# Designing a minibinder for a cupin barrel protein

The target is the Cupin 2 conserved barrel domain-containing protein.

Target sequence: MLIKKDKAKIVDKGAKKIRKYTSPGRKLEINHMILNGRTPEREGTFLCETKVHFMVFVIKGNGKMYVGDEIFEVSEGDCVDVPAGTKFAAEGYDFEYITAESPAWYSEQATIVDKDGNIVEK

Starting minibinder, the first template: GEPTPRQRKELLLIIPDYEKGAPYNAAWVDYLKSAANTKDPALRRAIRRALKLAEELEKKDSKRDALQ

Here is the predicted structure of the unmutated complex.
């Protein structure tokens, strides 16, 4: 199936803009991400995708990625592997990356955690 | 028109996804609409039900999107 750019779902969250390409059956999903700031926006907080494994491929600019207890400085062409259950944050300006997700993202599995991994909101 | 064997396979993945509450997807909706008048009565009913579910789920997407 062809998924044209103008038919991809857009999620605009201020600092982060997401263009989503979801495969039928929801076993795979690709997103185009534009980041101008931090995701999550609140300092000291992290996304934790409890059931979704994703990889991040940088296509434009540079940024910083918080993956578990590690901090990576990343630039165009770099790829970061983020297993399910690993806390994650990113920051950058005019920073673009692709995510490949398996399965496709769904809200019931998503959490926000602090630096120690304690749930702070869902 | 009548779906090809490949198109039928993809439709049979999309239909259960919407029955399970998948988010609205404009490309999937267009694909369902392309086959909504198929001569297969069971497939036609399943497509039309999935289209109705997709429209109802669109109203819920802003709440789900807040967590992404």
């Amino acid at each position: 199936m062809l998924i044209k750019k103008d038919k991809a779902k857009i999620v605009d969250k201020g600092a982060k803009k997401i263009r989503k390409y979801t495969s039928p059956g929801r076993k795979l999903e690709i997103n185009h991400m534009i980041l101008n700031g931090r995701t999550p926006e609140r300092e000291g907080t992290f996304l934790c995708e409890t059931k979704v494994h994703f990889m991040v491929f940088v296509i434009k600019g540079n940024g910083k990625m918080y993956v578990g207890d590690e901090i990576f400085e990343v630039s165009e062409g770099d790829c970061v592997d983020v297993p399910a259950g690993t806390k994650f944050a990113a920051e950058g300006y005019d920073f673009e990356y692709i995510t490949a997700e398996s399965p496709a993202w769904y809200s019931e599995q998503a959490t926000i955690v602090d630096k120690d991994g304690n749930i702070v909101e869902k | 028109g009548e779906p090809t064997p490949r198109q039928r396979k993809e439709l049979l993945l999309i239909i259960p996804d919407y029955e399970k509450g998948a988010p609205y997807n404009a490309a999937w909706v267009d694909y369902l609409k392309s086959a909504a008048n198929t001569k297969d009565p069971a497939l036609r009913r399943a497509i039309r039900r999935a289209l109705k579910l997709a429209e109802e789920l669109e109203k819920k997407d802003s709440k789900r999107d807040a967590l992404q």

All structures here are computed rather than measured, and each outcome comes from comparing a variant's predicted interface with that of the template, the best design so far.

## Contacts from the three helices

What happens when the binder takes R to E at position 6, in helix 1, and D to E at position 65, in helix 3?

The pair is predicted to be neutral, so the template stays. R6 only grazes target M1, while D65 forms a salt bridge with target K9 and rests against V11. Neither glutamate holds a steady contact, and binder E10, L67 and Q68 each give up an interaction. The contacts do not explain why these losses are tolerated.

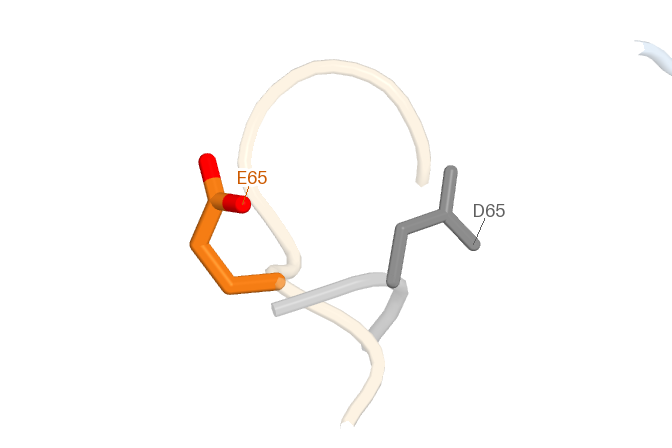
D to E at position 65, with the old binder laid onto the new pose, the old side chain gray and the new one orange; target residues, otherwise blue, are too distant to be drawn. Throughout, dashed lines are the polar contacts of just the one model drawn; only those that persist from model to model count as bonds in the text.

How does helix 2 respond to D to I at position 30 together with Y to H at position 31?

This variant is expected to be a weaker binder and is set aside. Isoleucine still touches target K7 but cannot make the salt bridge that D30 does, while histidine, like tyrosine, lies against target M1. The missing charge pair is a plausible cause, though the mutations are not separated.

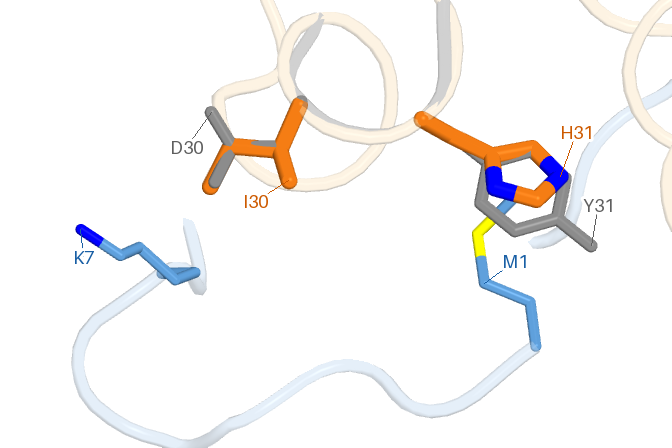
D to I at position 30 and Y to H at position 31, with target M1 and K7.

What about E to D at position 10 in helix 1, D to N at position 65, and A to G at position 66 in the C-terminal tail?

Together they are computed to be unfavorable. E10 hydrogen-bonds to the backbone of target M1, whereas the shorter aspartate hardly reaches M1 or P24. N65 loses the salt bridge to target K9, and binder Q68 stops packing against target K20. Glycine preserves the backbone hydrogen bond to target K13. No single mutation can be blamed.

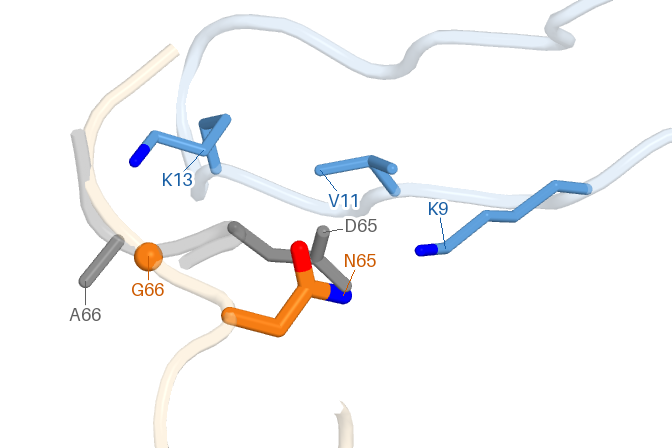
D to N at position 65 and A to G at position 66, with target K9, V11 and K13.

Does A to E at position 26, in helix 2, make a difference?

It is predicted to be neutral and is not adopted. Alanine already touches target K7, and glutamate adds a salt bridge to it. An exposed charge pair may gain little because both partners must shed some water to form it.

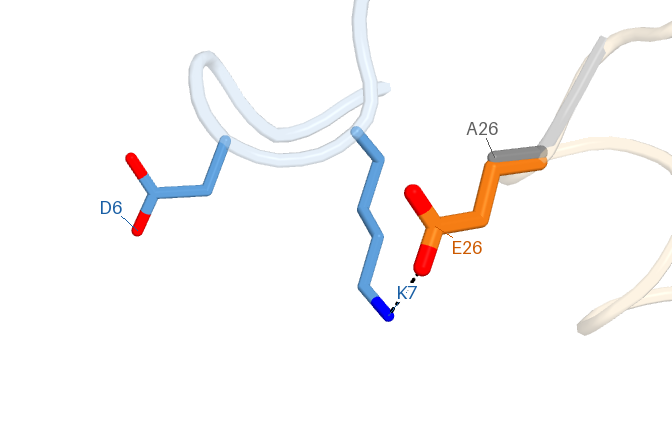
A to E at position 26, beside target D6 and K7.

What follows from D to N at position 30, a turn further along?

The mutation is predicted to be strongly deleterious. D30 pairs with target K7 in the template, but with asparagine the binder cannot be placed reliably, so there are no new contacts to read. The two side chains are similar in size, which suggests that the negative charge matters, as the isoleucine variant also hints.

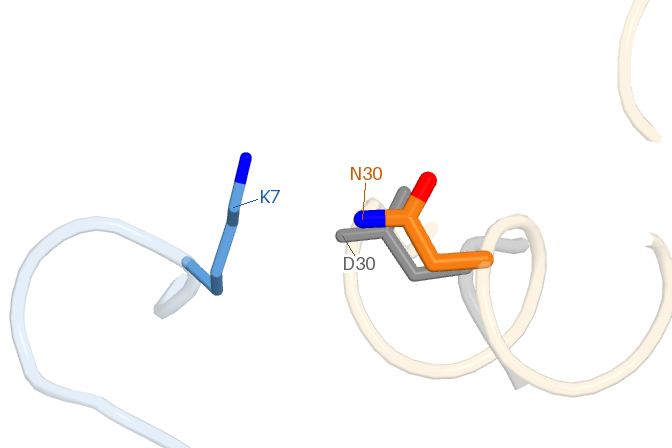
D to N at position 30, with target K7.

## Helix 1 and the C-terminal end

How does the binder fare with E to V at position 10 and Q to G at position 68, its terminal residue?

A weaker binder is expected, and the starting design remains the template. Valine lies against target M1 and P24 but cannot repeat the glutamate's hydrogen bond. Glycine keeps a backbone bond to target K13, yet loses the glutamine's packing against I18, K20 and W105 and its hydrogen bond to K20. Binder L67 also leaves target S107 and K122. Either mutation could be responsible.

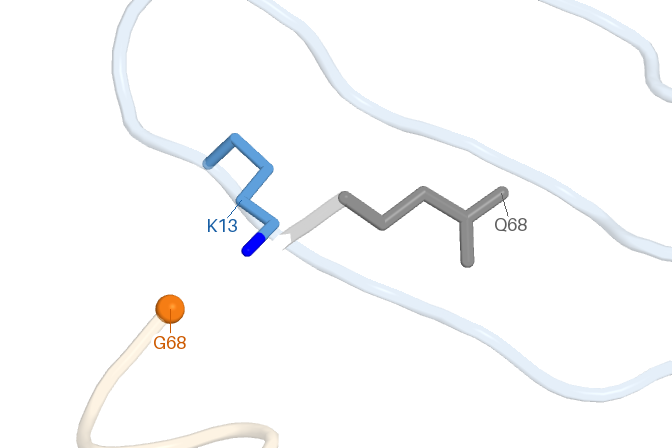
Q to G at position 68, with target K13 and the old binder laid onto the new pose.

What does D to F at position 65 do at the end of helix 3?

It is predicted to be beneficial, and this variant becomes the template. The salt bridge to target K9 goes, but the ring settles against K9, V11, K20 and W105, and its backbone hydrogen-bonds to K13. Lysines have long hydrocarbon stems, so this positively charged patch probably offers a good nonpolar seat for a ring.

Elsewhere, binder Y24 gains a backbone bond to target K9, and binder L67 moves from target S107 to A110 and E121. Binder Q68 loses its bond to target K13 and its packing against K20.

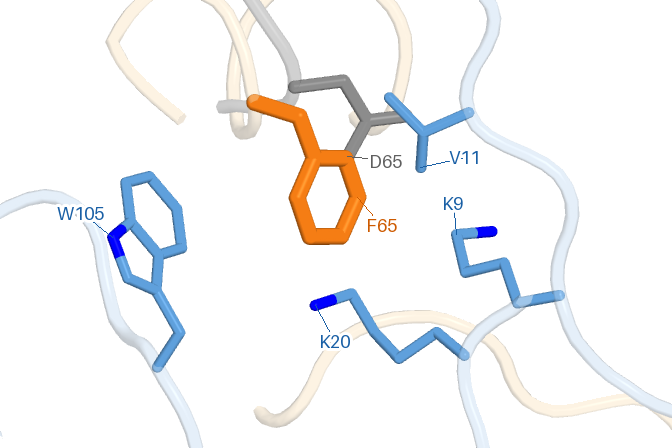
D to F at position 65, among target K9, V11, K20 and W105.

And what of D to N at position 17, in helix 1?

This is computed to be highly unfavorable. D17 touches target G25 and R26 and hydrogen-bonds to the G25 backbone. Asparagine stays against R26 but bonds to the backbone of target P24 instead, while binder Q68 gains a bond to target E101. Removing a negative charge beside an arginine may contribute, although these modest shifts do not fully explain so large an effect.

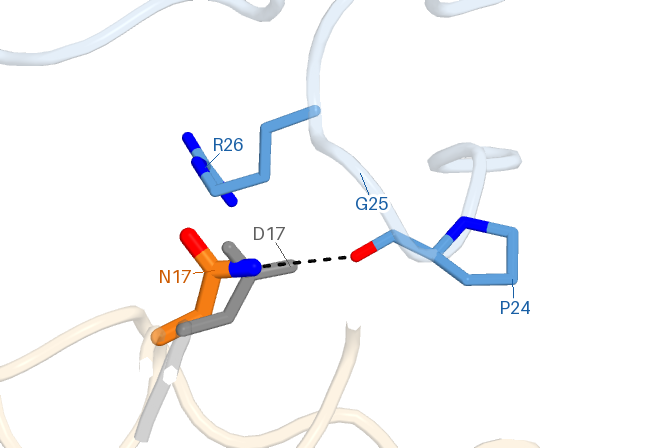
D to N at position 17, with target P24, G25 and R26.

## Around the start of helix 2 and the end of helix 3

What comes of pairing P to A at position 16, in helix 1, with A to E at position 26?

The variant is expected to be a stronger binder, and both mutations enter the template. Neither residue at position 16 makes a lasting target contact. E26 again forms a salt bridge with target K7, while binder W28 loses touch with target M1. Replacing proline may steady the helix, and the glutamate alone is neutral in the starting design, but the template has changed since, so the credit remains uncertain.

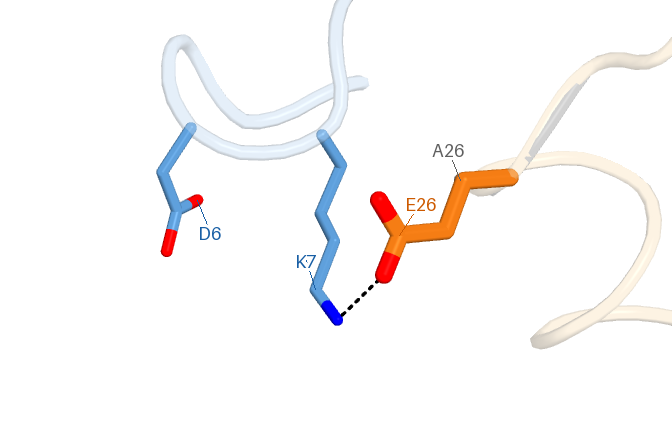
A to E at position 26, shown with target D6 and K7.

What if N to G at position 25, in the loop before helix 2, joins W to H at position 28 and F to Y at position 65?

The combination is computed to be favorable and is carried forward. Position 25 stays marginal, brushing target K7 and K9 instead of T22. In helix 2, histidine retains the tryptophan's contact with target T22 and the hydrogen bond to its backbone, but trades S23, P24 and R26 for M1 and I3. Y65 repeats the phenylalanine's contacts.

Binder A22 and P23 now engage target R26, and binder E10 meets target P24. Meanwhile binder D17 lets go of target G25, and binder Y24 loses its bond to target K9. The gain cannot be assigned to any one mutation.

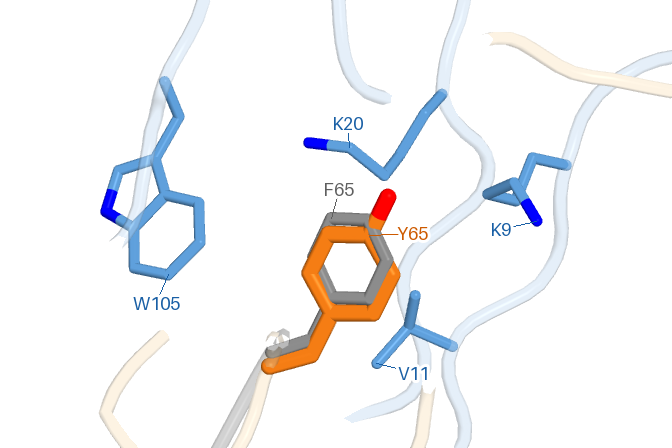
F to Y at position 65, with target K9, V11, K20 and W105.

Does E to M at position 26 change the picture?

The prediction is neutral, so glutamate stays. Methionine gives up the salt bridge but still lies against target K7, and the two backbones share a hydrogen bond. Given the earlier tie between alanine and glutamate, charge appears optional here.

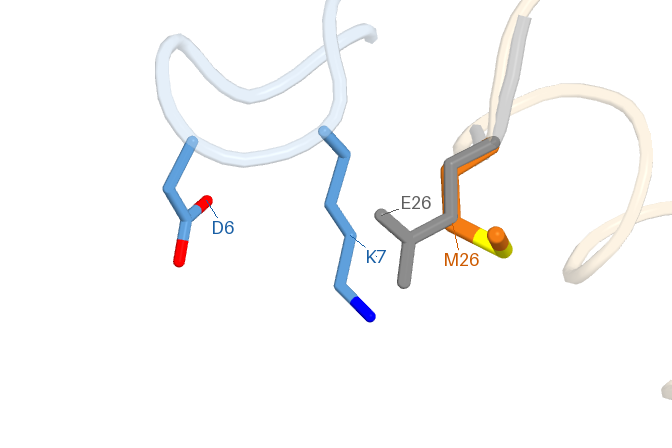
E to M at position 26, next to target D6 and K7.

How does the loop before helix 2 take Y to K at position 24?

The mutation is predicted to be deleterious. Tyrosine spreads over target T22, P24 and R26 and hydrogen-bonds to the G25 backbone. Lysine retains only T22 and brings a positive charge close to R26. Lost packing and repulsion probably both count, even though binder D17 regains its hold on target G25.

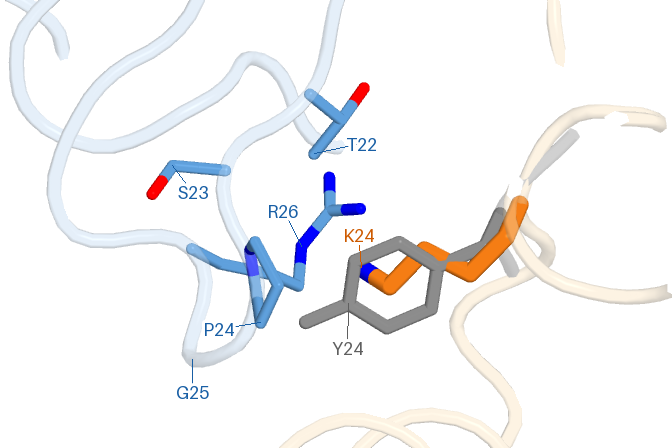
Y to K at position 24, with target T22, S23, P24, G25 and R26.

What is the effect of H to L at position 28?

Leucine is computed to be unfavorable, and histidine is kept. H28 sits against target M1, I3 and T22, while leucine touches M1 and P24 and has no polar group to bond to the T22 backbone. Tryptophan and histidine both make that bond, so the site seems to prefer a ring capable of hydrogen bonding.

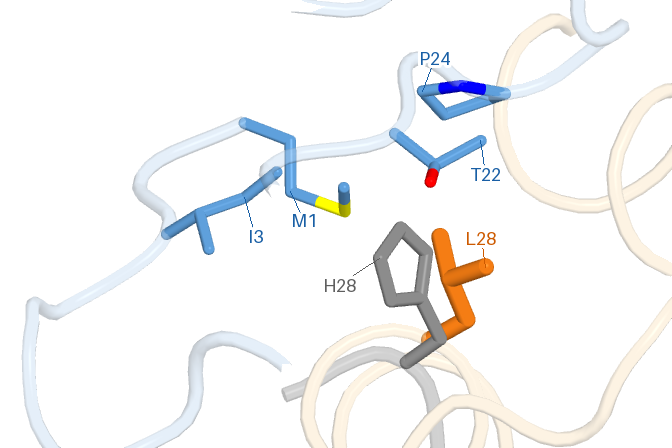
H to L at position 28, with target M1, I3, T22 and P24.

Where do Y to E at position 65 and L to Y at position 67, in the tail, lead?

They are expected to give a weaker binder. Y65 contacts target K9, V11, K20 and W105 and bonds through its backbone to K13, whereas glutamate merely skims V11. At position 67, tyrosine keeps target K122 but loses the leucine's contacts with A110 and I112. Both losses may matter, and the acid finds no salt bridge despite the nearby lysines.

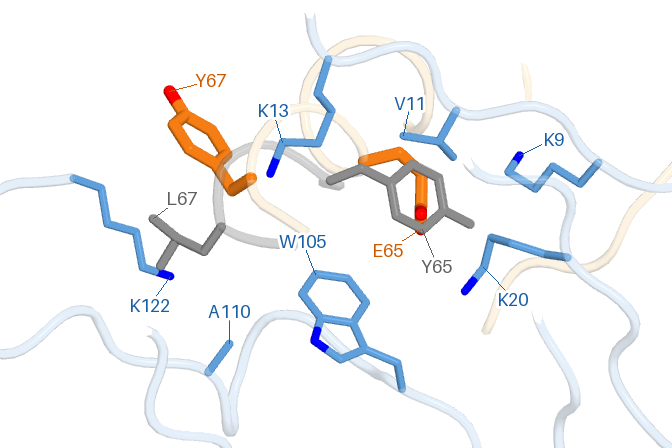
Y to E at position 65 and L to Y at position 67, with target K9, V11, K13, K20, W105, A110 and K122.

Back in the loop, how does Y to I at position 24 compare?

It is predicted to be deleterious. Isoleucine touches target T22 but loses P24, R26 and the bond to G25, although binder D17 again picks up target G25. Since an uncharged replacement also falls short, repulsion is probably not the whole story for lysine. The tyrosine's broad ring and hydrogen bond seem to matter in themselves.

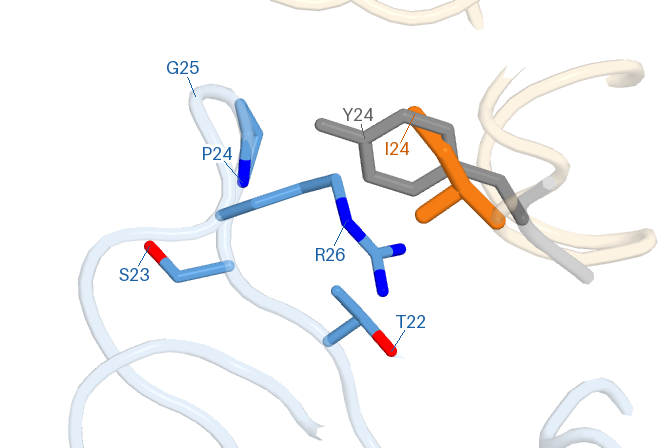
Y to I at position 24, alongside target T22 through R26.

What results from A to V at position 27, in helix 2, with D to H at position 61, in helix 3?

A much weaker binder is expected, and the template stands. Valine still touches target I3 and K7 but loses the alanine's backbone hydrogen bond with K7, and binder H28 parts from target I3. H61 replaces a salt bridge to target K9 with a hydrogen bond. New links from binder E58 to target K9, and from binder R64 to target S107 and E108, do not compensate. Crowding by the branched valine, the lost charge, or both could be the cause.

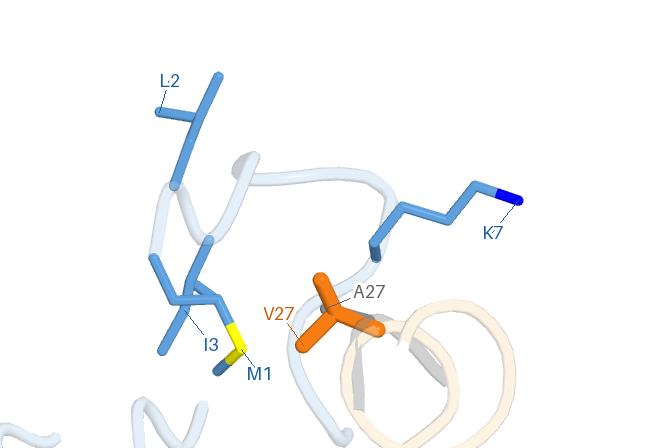
A to V at position 27, with target M1, L2, I3 and K7.

## The whole interface

Which design comes out best?

It is the template carrying P to A at position 16, N to G at 25, A to E at 26, W to H at 28 and D to Y at 65, the last by way of phenylalanine. It is expected to be a much stronger binder than the starting design, and its interface is predicted with confidence.

Final sequence: GEPTPRQRKELLLIIADYEKGAPYGEAHVDYLKSAANTKDPALRRAIRRALKLAEELEKKDSKRYALQ

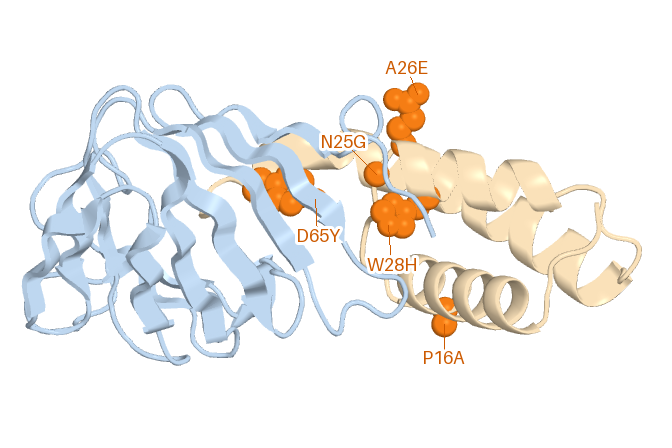
The final complex, with the target pale blue, the binder pale orange and side chains that differ from the start as orange spheres.

What does this target want from a binder?

The predictions favor aromatic residues at three binder sites: phenylalanine or tyrosine at 65, against target K9, V11, K20 and W105; tyrosine at 24, across the target loop from T22 to R26; and a hydrogen-bonding ring such as histidine at 28, reaching the backbone of target T22. They also favor aspartate at 17 and 30, beside target R26 and K7 respectively, where even asparagine is computed to be very costly. Position 26 is more forgiving, accepting alanine, glutamate or methionine.

Less certainly, since the evidence comes from combined mutations, they favor keeping binder A27 small, D61 acidic, and L67 and Q68 in place along the target. The changes to avoid are neutralizing the aspartates at 17 and 30, replacing the rings at 24 and 28 with aliphatic chains, bringing a lysine up to target R26, and choosing an acid at 65 simply because lysines surround it.